Researcher: The target is the biotin carboxyl carrier protein subunit of a bacterial acetyl-CoA carboxylase: MQEVKATMAGSVWKITVKPGEVVEEDQDIVILESMKMEIPIGAEDDGTVKEIKVAEGDFVNEGDVIAIIE

The starting antibody Fv, numbered sequentially along its heavy (H:) and light (L:) chains, is: VH: EVQLQQSGADLVKPGASVKLSCTASGFTISKSFIHWVKQRPEQGLEWIGRIKTSTGKLKYDPKFQGKATITTDTSSNTAYLQLSSLTSEDTAVYYCASREFVDNKKIVYWGQGTSVTVSS VL: DIQMTQSPASLSASVGETVTITCRASGNIKGYLAWYQQKQGKSPQLLVYSASNLADGVPSRFSGSGSGTQYSLKINSLQPEDFGSYYCQHYLSNLITFGGGTKLEIK

Predicted starting complex, target first:
């Protein structure tokens, strides 16, 4: 099980996967927007998306869990 | 224009080693997964192994453990495959391939292949 | 170890026909299945990944389907450029394996 965490504070600009979707190592899960920069947040390993814990438009802090990959 | 350019054909003797190269242009390999694939004449594709270039993390098919060594040189944007203790079973075309995600779509770039012939 | 059994090994068909190639895994590969096309003397090219996602630039007459242990590649209305070899590949386990291939020839 893998917790995908925000690497910095920002707004969730885009969610690029859905629950049940298979993902590969380094595939983007969420793109954050911070200070007009796009910050991709990717999977660390292969897995299946179990849960997306955020919605587009949400604000997150560094370290917040965005998604669960199993 | 993205390209993986592989080194030229090799004719080698049994027992020798060979080091094949695969140079990228149009992208950098520093965040790539580089795979190597073998295809013997009139046979299918066999996966040899891959390297995650950002970490150096390797995986090999067990059949090639001890036969193949995959390395990279990011300063020259090049991946290498070294094959040791060559036999006639190593006569094949060897491909490099780079797995990428561009705009969240999977793309696999392939080199043109390098022919290795092992002759007695 | 997961083995991939691809069928048929060879297939003859005419332009305009629809063909289906199948691939069976010895264990559940959870949709981590790709299809590659290889024309004579050329490098393989990705057609489908994640069982059913068409790679960029691949014509819509190609489609992938399947789950678990059974997967298919369908080619509707064959064109002259579709003849060549096709390979399935799983990539779920710590061992990546290609199927044995299917040679698609013009009748």
């Amino acid at each position: 099980m893998q917790e995908v965490k925000a690497t910095m504070a920002g707004s969730v600009w885009k969610i690029t996967v859905k629950p049940g979707e298979v993902v590969e190592e380094d595939q983007d899960i969420v793109i954050l927007e911070s200070m007009k920069m796009e910050i991709p947040i990717g999977a660390e390993d292969d897995g299946t998306v179990k849960e997306i814990k955020v919605a587009e438009g949400d604000f997150v802090n560094e370290g917040d869990v965005i998604a669960i990959i199993e | 224009e993205v390209q993986l350019q592989q080194s030229g054909a090799d004719l080698v003797k049994p027992g020798a080693s060979v080091k094949l190269s695969c140079t990228a242009s149009g992208f950098t390999i520093s965040k790539s997964f580089i795979h190597w694939v073998k295809q013997r004449p009139e046979q299918g594709l066999e996966w040899i192994g891959r390297i995650k270039t950002s970490t150096g993390k390797l995986k090999y098919d067990p059949k090639f453990q001890g036969k193949a060594t995959i390395t990279t040189d990011t300063s020259s944007n090049t991946a290498y495959l070294q094959l040791s203790s060559l036999t006639s079973e190593d006569t094949a075309v060897y491909y490099c391939a780079s797995r990428e995600f561009v705009d969240n779509k999977k793309i696999v770039y392939w080199g043109q292949g390098t022919s290795v012939t092992v002759s007695s | 170890d997961i083995q991939m059994t691809q069928s048929p090994a060879s297939l003859s068909a005419s332009v305009g026909e629809t063909v289906t190639i199948t691939c069976r895994a010895s264990g559940n590969i959870k949709g981590y299945l790709a299809w590659y096309q290889q024309k004579q003397g050329k490098s393989p090219q990705l057609l489908v990944y994640s069982a059913s996602n068409l790679a960029d630039g691949v014509p819509s007459r190609f489609s992938g389907s399947g789950s678990g242990t059974q997967y298919s590649l369908k080619i509707n209305s064959l064109q002259p450029e579709d003849f060549g070899s096709y390979y399935c590949q799983h990539y779920l386990s710590n061992l990546i394996t290609f199927g044995g291939g299917t040679k698609l020839e013009i009748k």

Modeller: All structures and binding outcomes here are computed predictions, not measurements.

Researcher: L:Tyr32 rests against target Val22 and hydrogen-bonds to the backbone of Val23 and Gly47. How does L:Tyr32→Ser rank against the starting design?

Modeller: Below it in predicted binding. No reliable pose emerges, so the new contacts are unknown, but serine is probably too short to replace the ring and its hydroxyl.

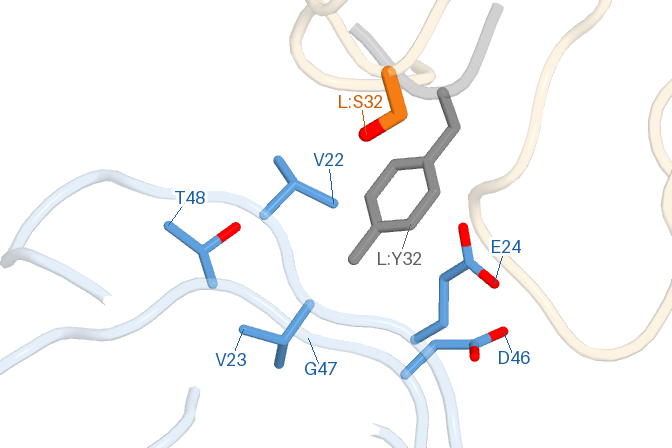
L:Tyr32→Ser beside target Val22, Val23 and Gly47, with the old side chain gray, the new one orange and the target blue. Dashes in these pictures mark polar contacts in a single prediction; some don't hold up in repeat predictions, and the text doesn't count them.

Researcher: What would you anticipate from H:Lys31→Arg + L:Asn94→Gly? Neither old residue has a steady target contact.

Modeller: A predicted improvement, making this the working design. The arginine lies against target Ile31 and Pro40 and forms a salt bridge with Glu38, while the glycine grazes Glu25 and Asp46. CDR-H2 also gains salt bridges to Asp26 and Asp28, although several Glu25 contacts go. Either change could be responsible.

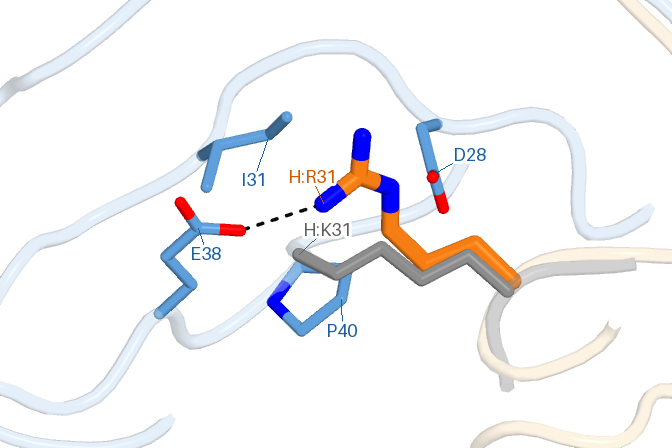
H:Lys31→Arg near target Ile31, Glu38 and Pro40, with the old binder overlaid on the new pose.

Researcher: H:Asn104 now sits against target Glu21. What does H:Asn104→Gly do to affinity?

Modeller: It raises predicted affinity, and is kept. Glycine hardly reaches Glu21, but H:Lys106 settles against target Glu24 and H:Arg50 pairs with Glu25. Removing the side chain may let CDR-H3 seat more comfortably.

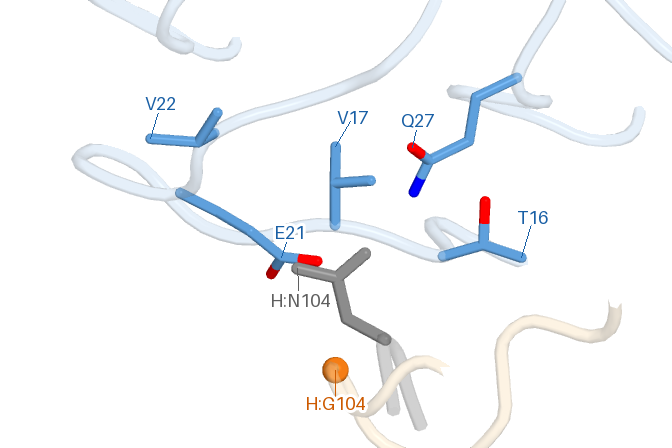
H:Asn104→Gly near target Thr16 and Glu21.

Researcher: L:Ser50 makes no steady contact. Is binding better with L:Ser50→Tyr?

Modeller: No, it is predicted to be worse. The ring reaches target Val22, but those new H:Lys106 and H:Arg50 contacts disappear, as does a hydrogen bond from L:Ser93 to target Asp45. In this setting the added contact seems to cost more than it brings.

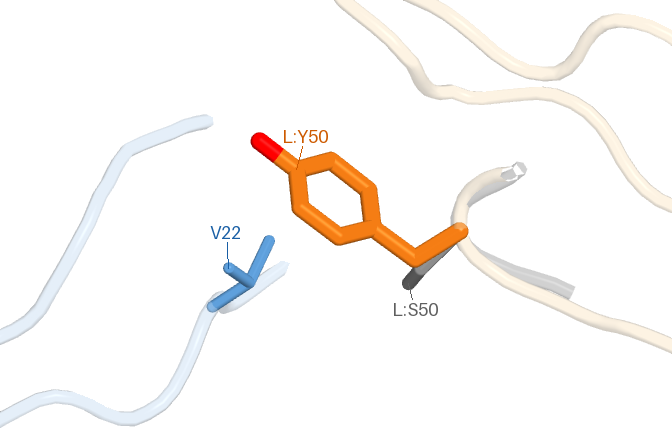
L:Ser50→Tyr beside target Val22.

Researcher: H:Phe101 covers target Glu24 and Gln27, while L:Ser93 hydrogen-bonds to Asp45 and, through its backbone, to Asp46. Where does H:Phe101→Leu + L:Ser93→Arg rank?

Modeller: Below the working design, as modelled. Leucine retains only Gln27, and arginine keeps just the backbone bond, finding no salt bridge despite the nearby acids. Either loss could matter.

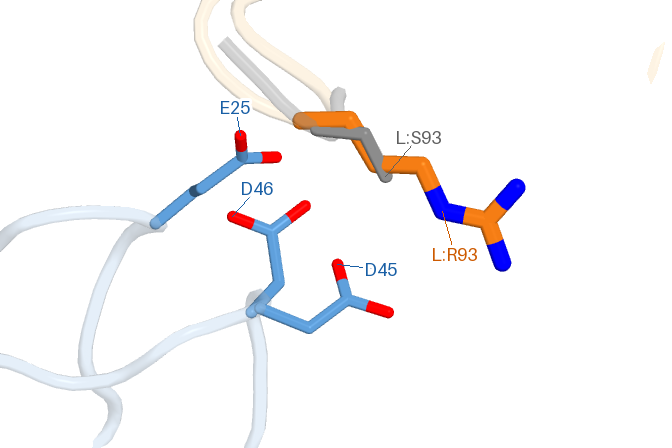
L:Ser93→Arg near target Asp45 and Asp46.

Researcher: H:Arg31 touches target Ile31 and pairs with Glu38. What do you expect of H:Arg31→Thr?

Modeller: A decline in computed binding. Threonine holds neither contact, probably because it lacks the reach.

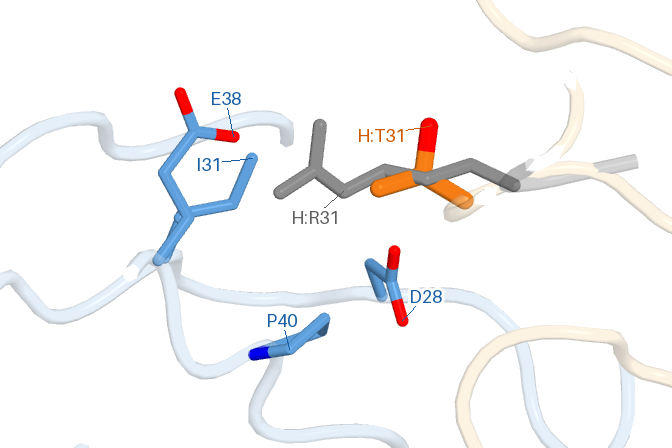
H:Arg31→Thr near target Ile31 and Glu38.

Researcher: L:Leu92 only brushes target Asp46. How does L:Leu92→Phe affect affinity?

Modeller: It sharply reduces predicted affinity. Phenylalanine also just brushes Asp46, so local contacts don't explain the drop. Heavy-chain contacts with target Glu24 and Glu25 are lost, perhaps because the ring disturbs the fit.

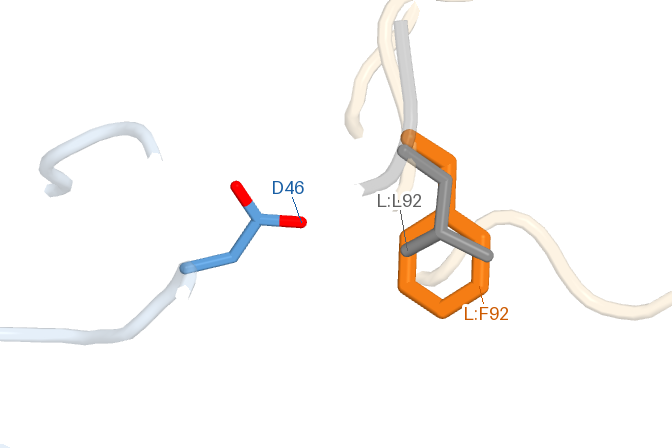
L:Leu92→Phe beside target Asp46.

Researcher: Does L:Ser93→Gly, at the serine bonded to target Asp45 and Asp46, give better binding?

Modeller: No, the prediction is far worse. The backbone bond to Asp46 survives, but the Asp45 bond goes with the hydroxyl. Glycine may also loosen the loop, especially next to L:Gly94.

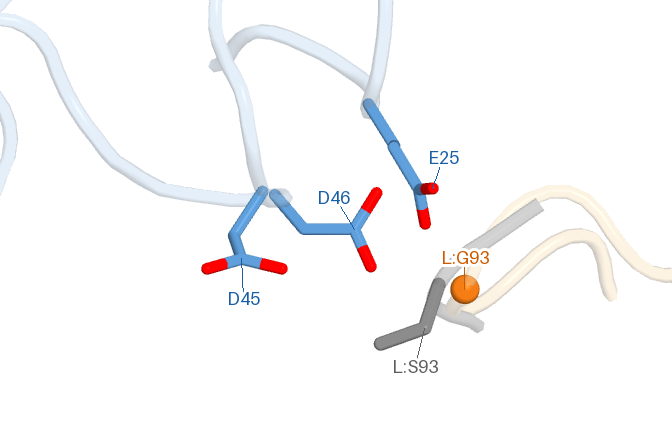
L:Ser93→Gly near target Asp45 and Asp46.

Researcher: L:Ile96 has no steady target contact. How should L:Ile96→Val be ranked?

Modeller: Above the working design in the predictions, so it carries forward. Valine makes no steady contact either, but the pose shifts. H:Phe33 and H:Lys52 engage target Glu25, while H:Arg31 and H:Arg50 lose salt bridges. The benefit is presumably indirect.

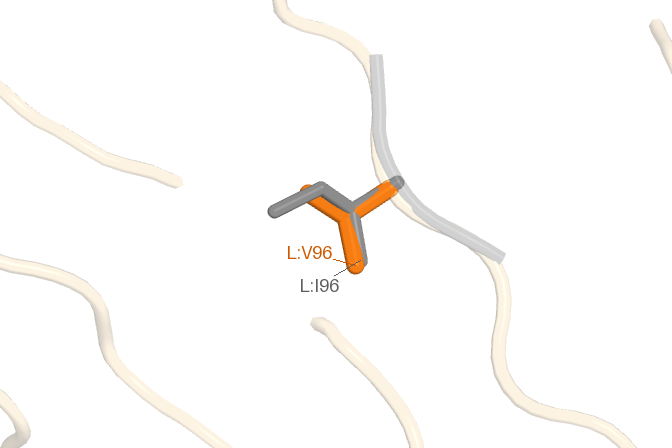
L:Ile96→Val, with the old binder overlaid on the new pose and no target residue close enough to draw.

Researcher: H:Thr53 also lacks a steady contact. What would you anticipate from H:Thr53→Val?

Modeller: A predicted decline. Valine gains no contact, and another shift largely reverses the previous exchange, taking H:Phe33 and H:Lys52 off target Glu25. The threonine hydroxyl may help shape CDR-H2.

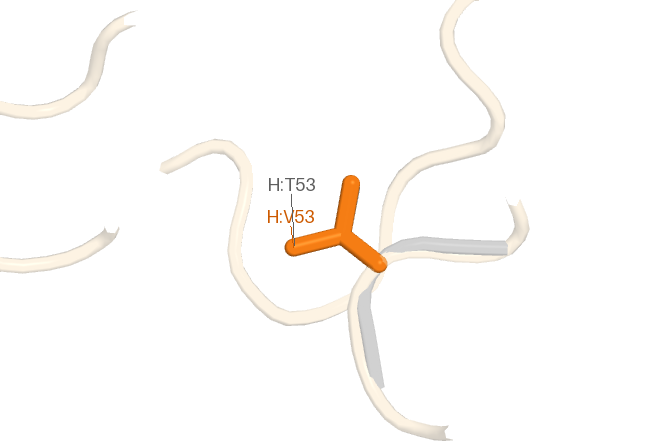
H:Thr53→Val, with the old binder overlaid on the new pose and no target residue close enough to draw.

Researcher: H:Arg99 packs and forms a salt bridge with target Glu24, and bonds to the Glu25 backbone. L:Ser50 now grazes Val22. What does H:Arg99→Thr + L:Ser50→Tyr do to affinity?

Modeller: It raises computed affinity, and both changes stay. Threonine gives up the arginine's contacts, tyrosine rests on Val22, and the pose moves. H:Arg31 now meets target Asp28 and Ile31, though close to the like-charged Lys14. Tyrosine hurt earlier, so its value probably depends on the surrounding residues and pose.

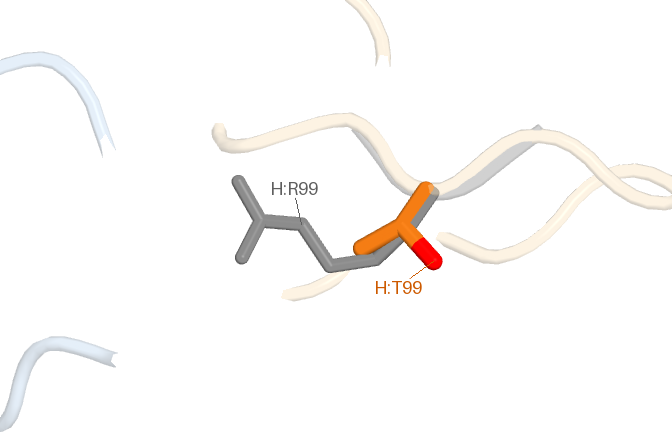
H:Arg99→Thr, with the old binder overlaid on the new pose and no target residue close enough to draw.

Researcher: With H:Arg31 and L:Tyr50 making those contacts, is binding better with H:Arg31→Phe + L:Tyr50→Asn?

Modeller: No, it is predicted to be about the same, and the working design stands. Phenylalanine spreads over target Ile31, Glu38 and Pro40, and asparagine still touches Val22. Broader packing and relief from Lys14 may offset the lost salt bridge.

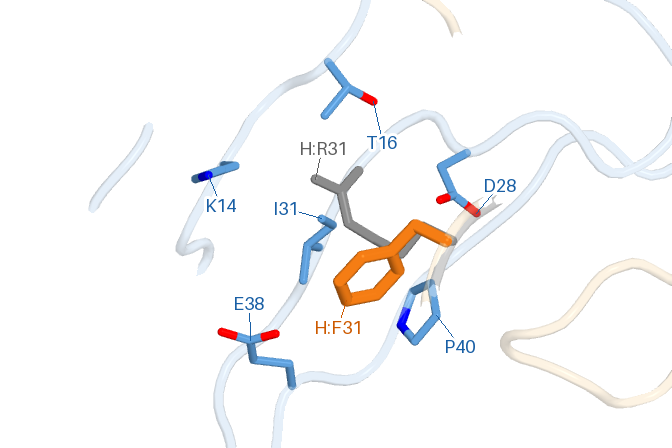
H:Arg31→Phe near target Lys14, Asp28, Ile31, Glu38 and Pro40.

Researcher: H:Ser54 lies against target Pro40, and H:Lys59 pairs with Glu25. How does H:Ser54→Tyr + H:Lys59→Arg rank?

Modeller: Far below the working design in predicted binding. Arginine preserves the salt bridge, whereas tyrosine finds no steady contact. The ring may be too large to fit by Pro40, though this candidate cannot separate the changes.

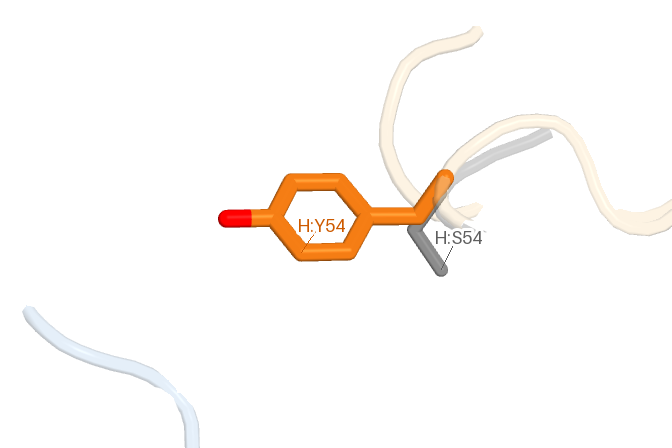
H:Ser54→Tyr, with the old binder overlaid on the new pose and no target residue close enough to draw.

Researcher: H:Lys52 runs along target Asp26 and forms a salt bridge with Asp28. What do you expect from H:Lys52→Ser?

Modeller: A large predicted decline. Serine scarcely reaches Asp26, the Asp28 bridge vanishes, and as the pose shifts H:Lys57 loses its bridge to target Glu25. A long, positive side chain seems to anchor this acidic loop.

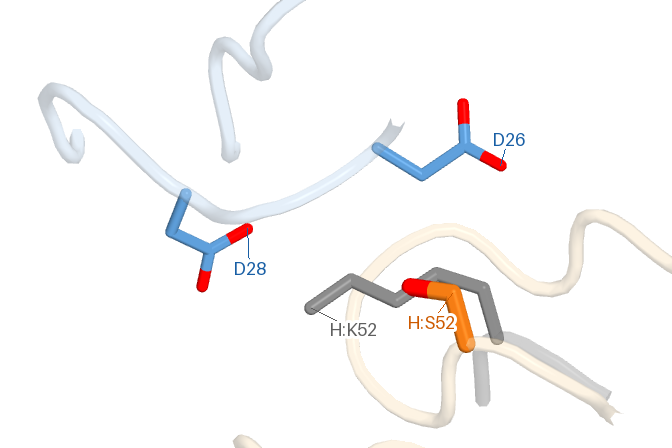
H:Lys52→Ser beside target Asp26 and Asp28.

Researcher: H:Arg31 holds target Asp28 and Ile31, and L:Leu92 skims Asp46. What does H:Arg31→Val + L:Leu92→His do to affinity?

Modeller: It lowers the modelled affinity. Histidine gains a hydrogen bond to Asp46, but valine only grazes Asp28. That echoes the short threonine at H:31, although histidine may share the blame.

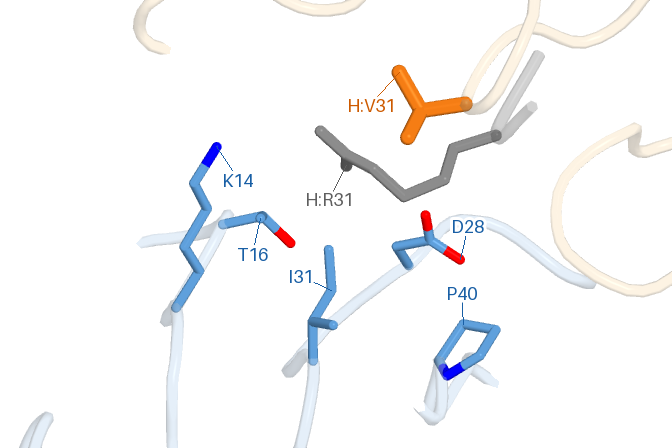
H:Arg31→Val near target Lys14, Asp28 and Ile31.

Researcher: H:Phe101 still covers target Glu24 and Gln27. Does H:Phe101→Asn bind better?

Modeller: No, predicted binding is about equal, so phenylalanine stays. The amide hydrogen-bonds to both residues and still packs against Gln27. Those bonds plausibly compensate for the ring and for some heavy-chain contacts lost elsewhere.

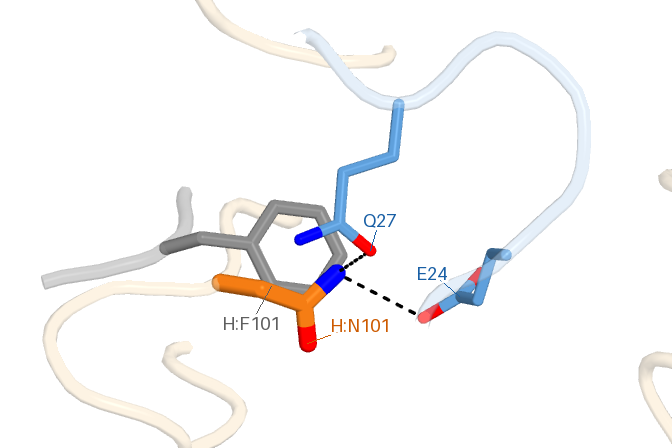
H:Phe101→Asn beside target Glu24 and Gln27.

Researcher: L:Tyr32 now touches target Val22, Glu24 and Asp46 and bonds to the Val23 and Gly47 backbone. L:Ser93 has just its backbone bond to Asp46. Where does L:Tyr32→Asn + L:Ser93→Asn rank?

Modeller: Below the working design, by prediction. L:Asn93 keeps the backbone bond, but L:Asn32 has no steady contact. Losing the tyrosine is the likelier cause, given the earlier result with L:Ser32.

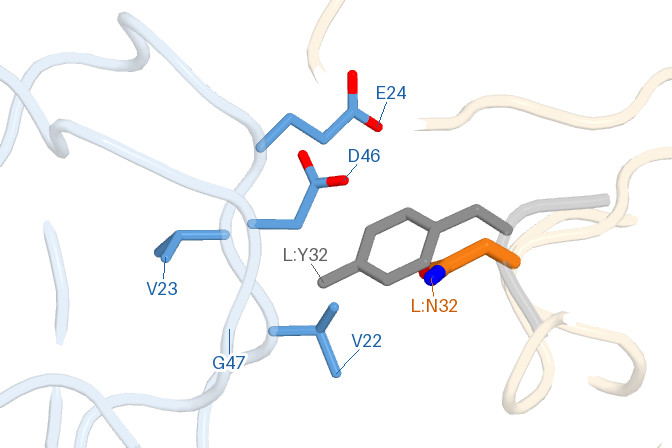
L:Tyr32→Asn near target Val22, Val23, Glu24, Asp46 and Gly47.

Researcher: H:Glu100 has no steady contact, and L:Tyr50 rests on target Val22. What would you anticipate from H:Glu100→Phe + L:Tyr50→Ser?

Modeller: A decline in predicted binding. Neither new residue engages the target, and the H:Arg31 bridge to target Asp28 goes too. Losing the Val22 contact may contribute, but the phenylalanine could also matter.

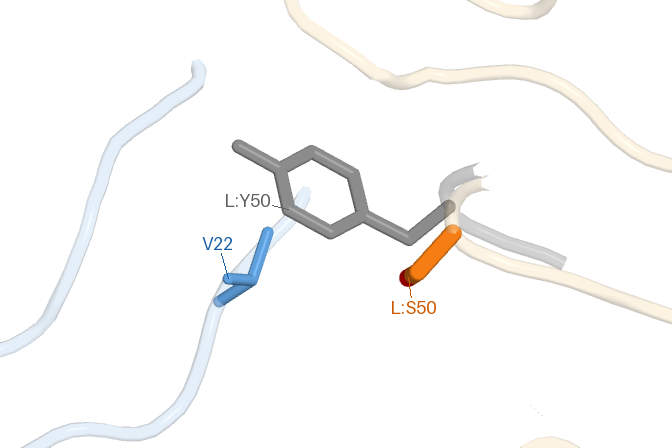
L:Tyr50→Ser beside target Val22.

Researcher: Which design comes out best overall?

Modeller: The one carrying H:Lys31→Arg + H:Arg99→Thr + H:Asn104→Gly + L:Ser50→Tyr + L:Asn94→Gly + L:Ile96→Val. It is predicted to bind far better than the start, with a confidently modelled interface. Its sequence is: VH: EVQLQQSGADLVKPGASVKLSCTASGFTISRSFIHWVKQRPEQGLEWIGRIKTSTGKLKYDPKFQGKATITTDTSSNTAYLQLSSLTSEDTAVYYCASTEFVDGKKIVYWGQGTSVTVSS VL: DIQMTQSPASLSASVGETVTITCRASGNIKGYLAWYQQKQGKSPQLLVYYASNLADGVPSRFSGSGSGTQYSLKINSLQPEDFGSYYCQHYLSGLVTFGGGTKLEIK

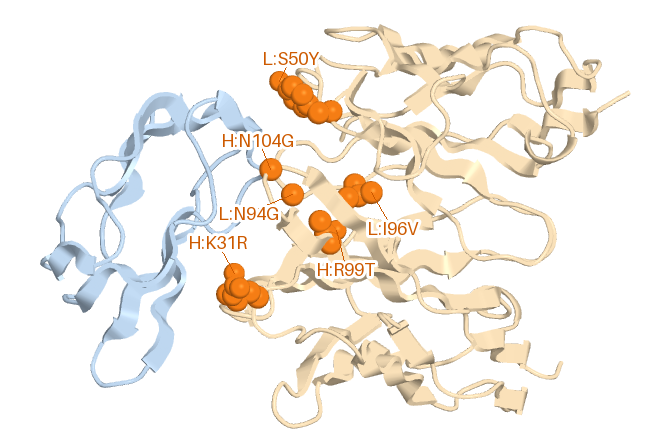
The whole final complex, with the target pale blue, the binder pale orange and side chains that differ from the start as orange spheres.

Researcher: What does this target want from a binder?

Modeller: The predictions favor positive side chains facing its acidic stretch from Glu24 to Asp28. H:Lys52 has the most direct support, accompanied by H:Arg50, H:Lys57, H:Lys59 and H:Lys106. They also favor tyrosine at L:32, whose ring meets target Val22 and whose hydroxyl can reach the backbone.

H:31 seems to need a side chain that reaches target Ile31, such as arginine or perhaps phenylalanine. H:101 accepts phenylalanine or asparagine over target Glu24 and Gln27. In the final pose, L:50 appears to benefit from touching target Val22. Glycine at H:104 and valine at L:96 help, apparently by adjusting the fit.

The predictions disfavor short residues at H:31, H:52 and L:32, glycine at L:93, valine at H:53, and aromatic bulk at L:92 and possibly H:54. An added contact or charge is no guarantee of a gain, because the rest of the interface can move in response.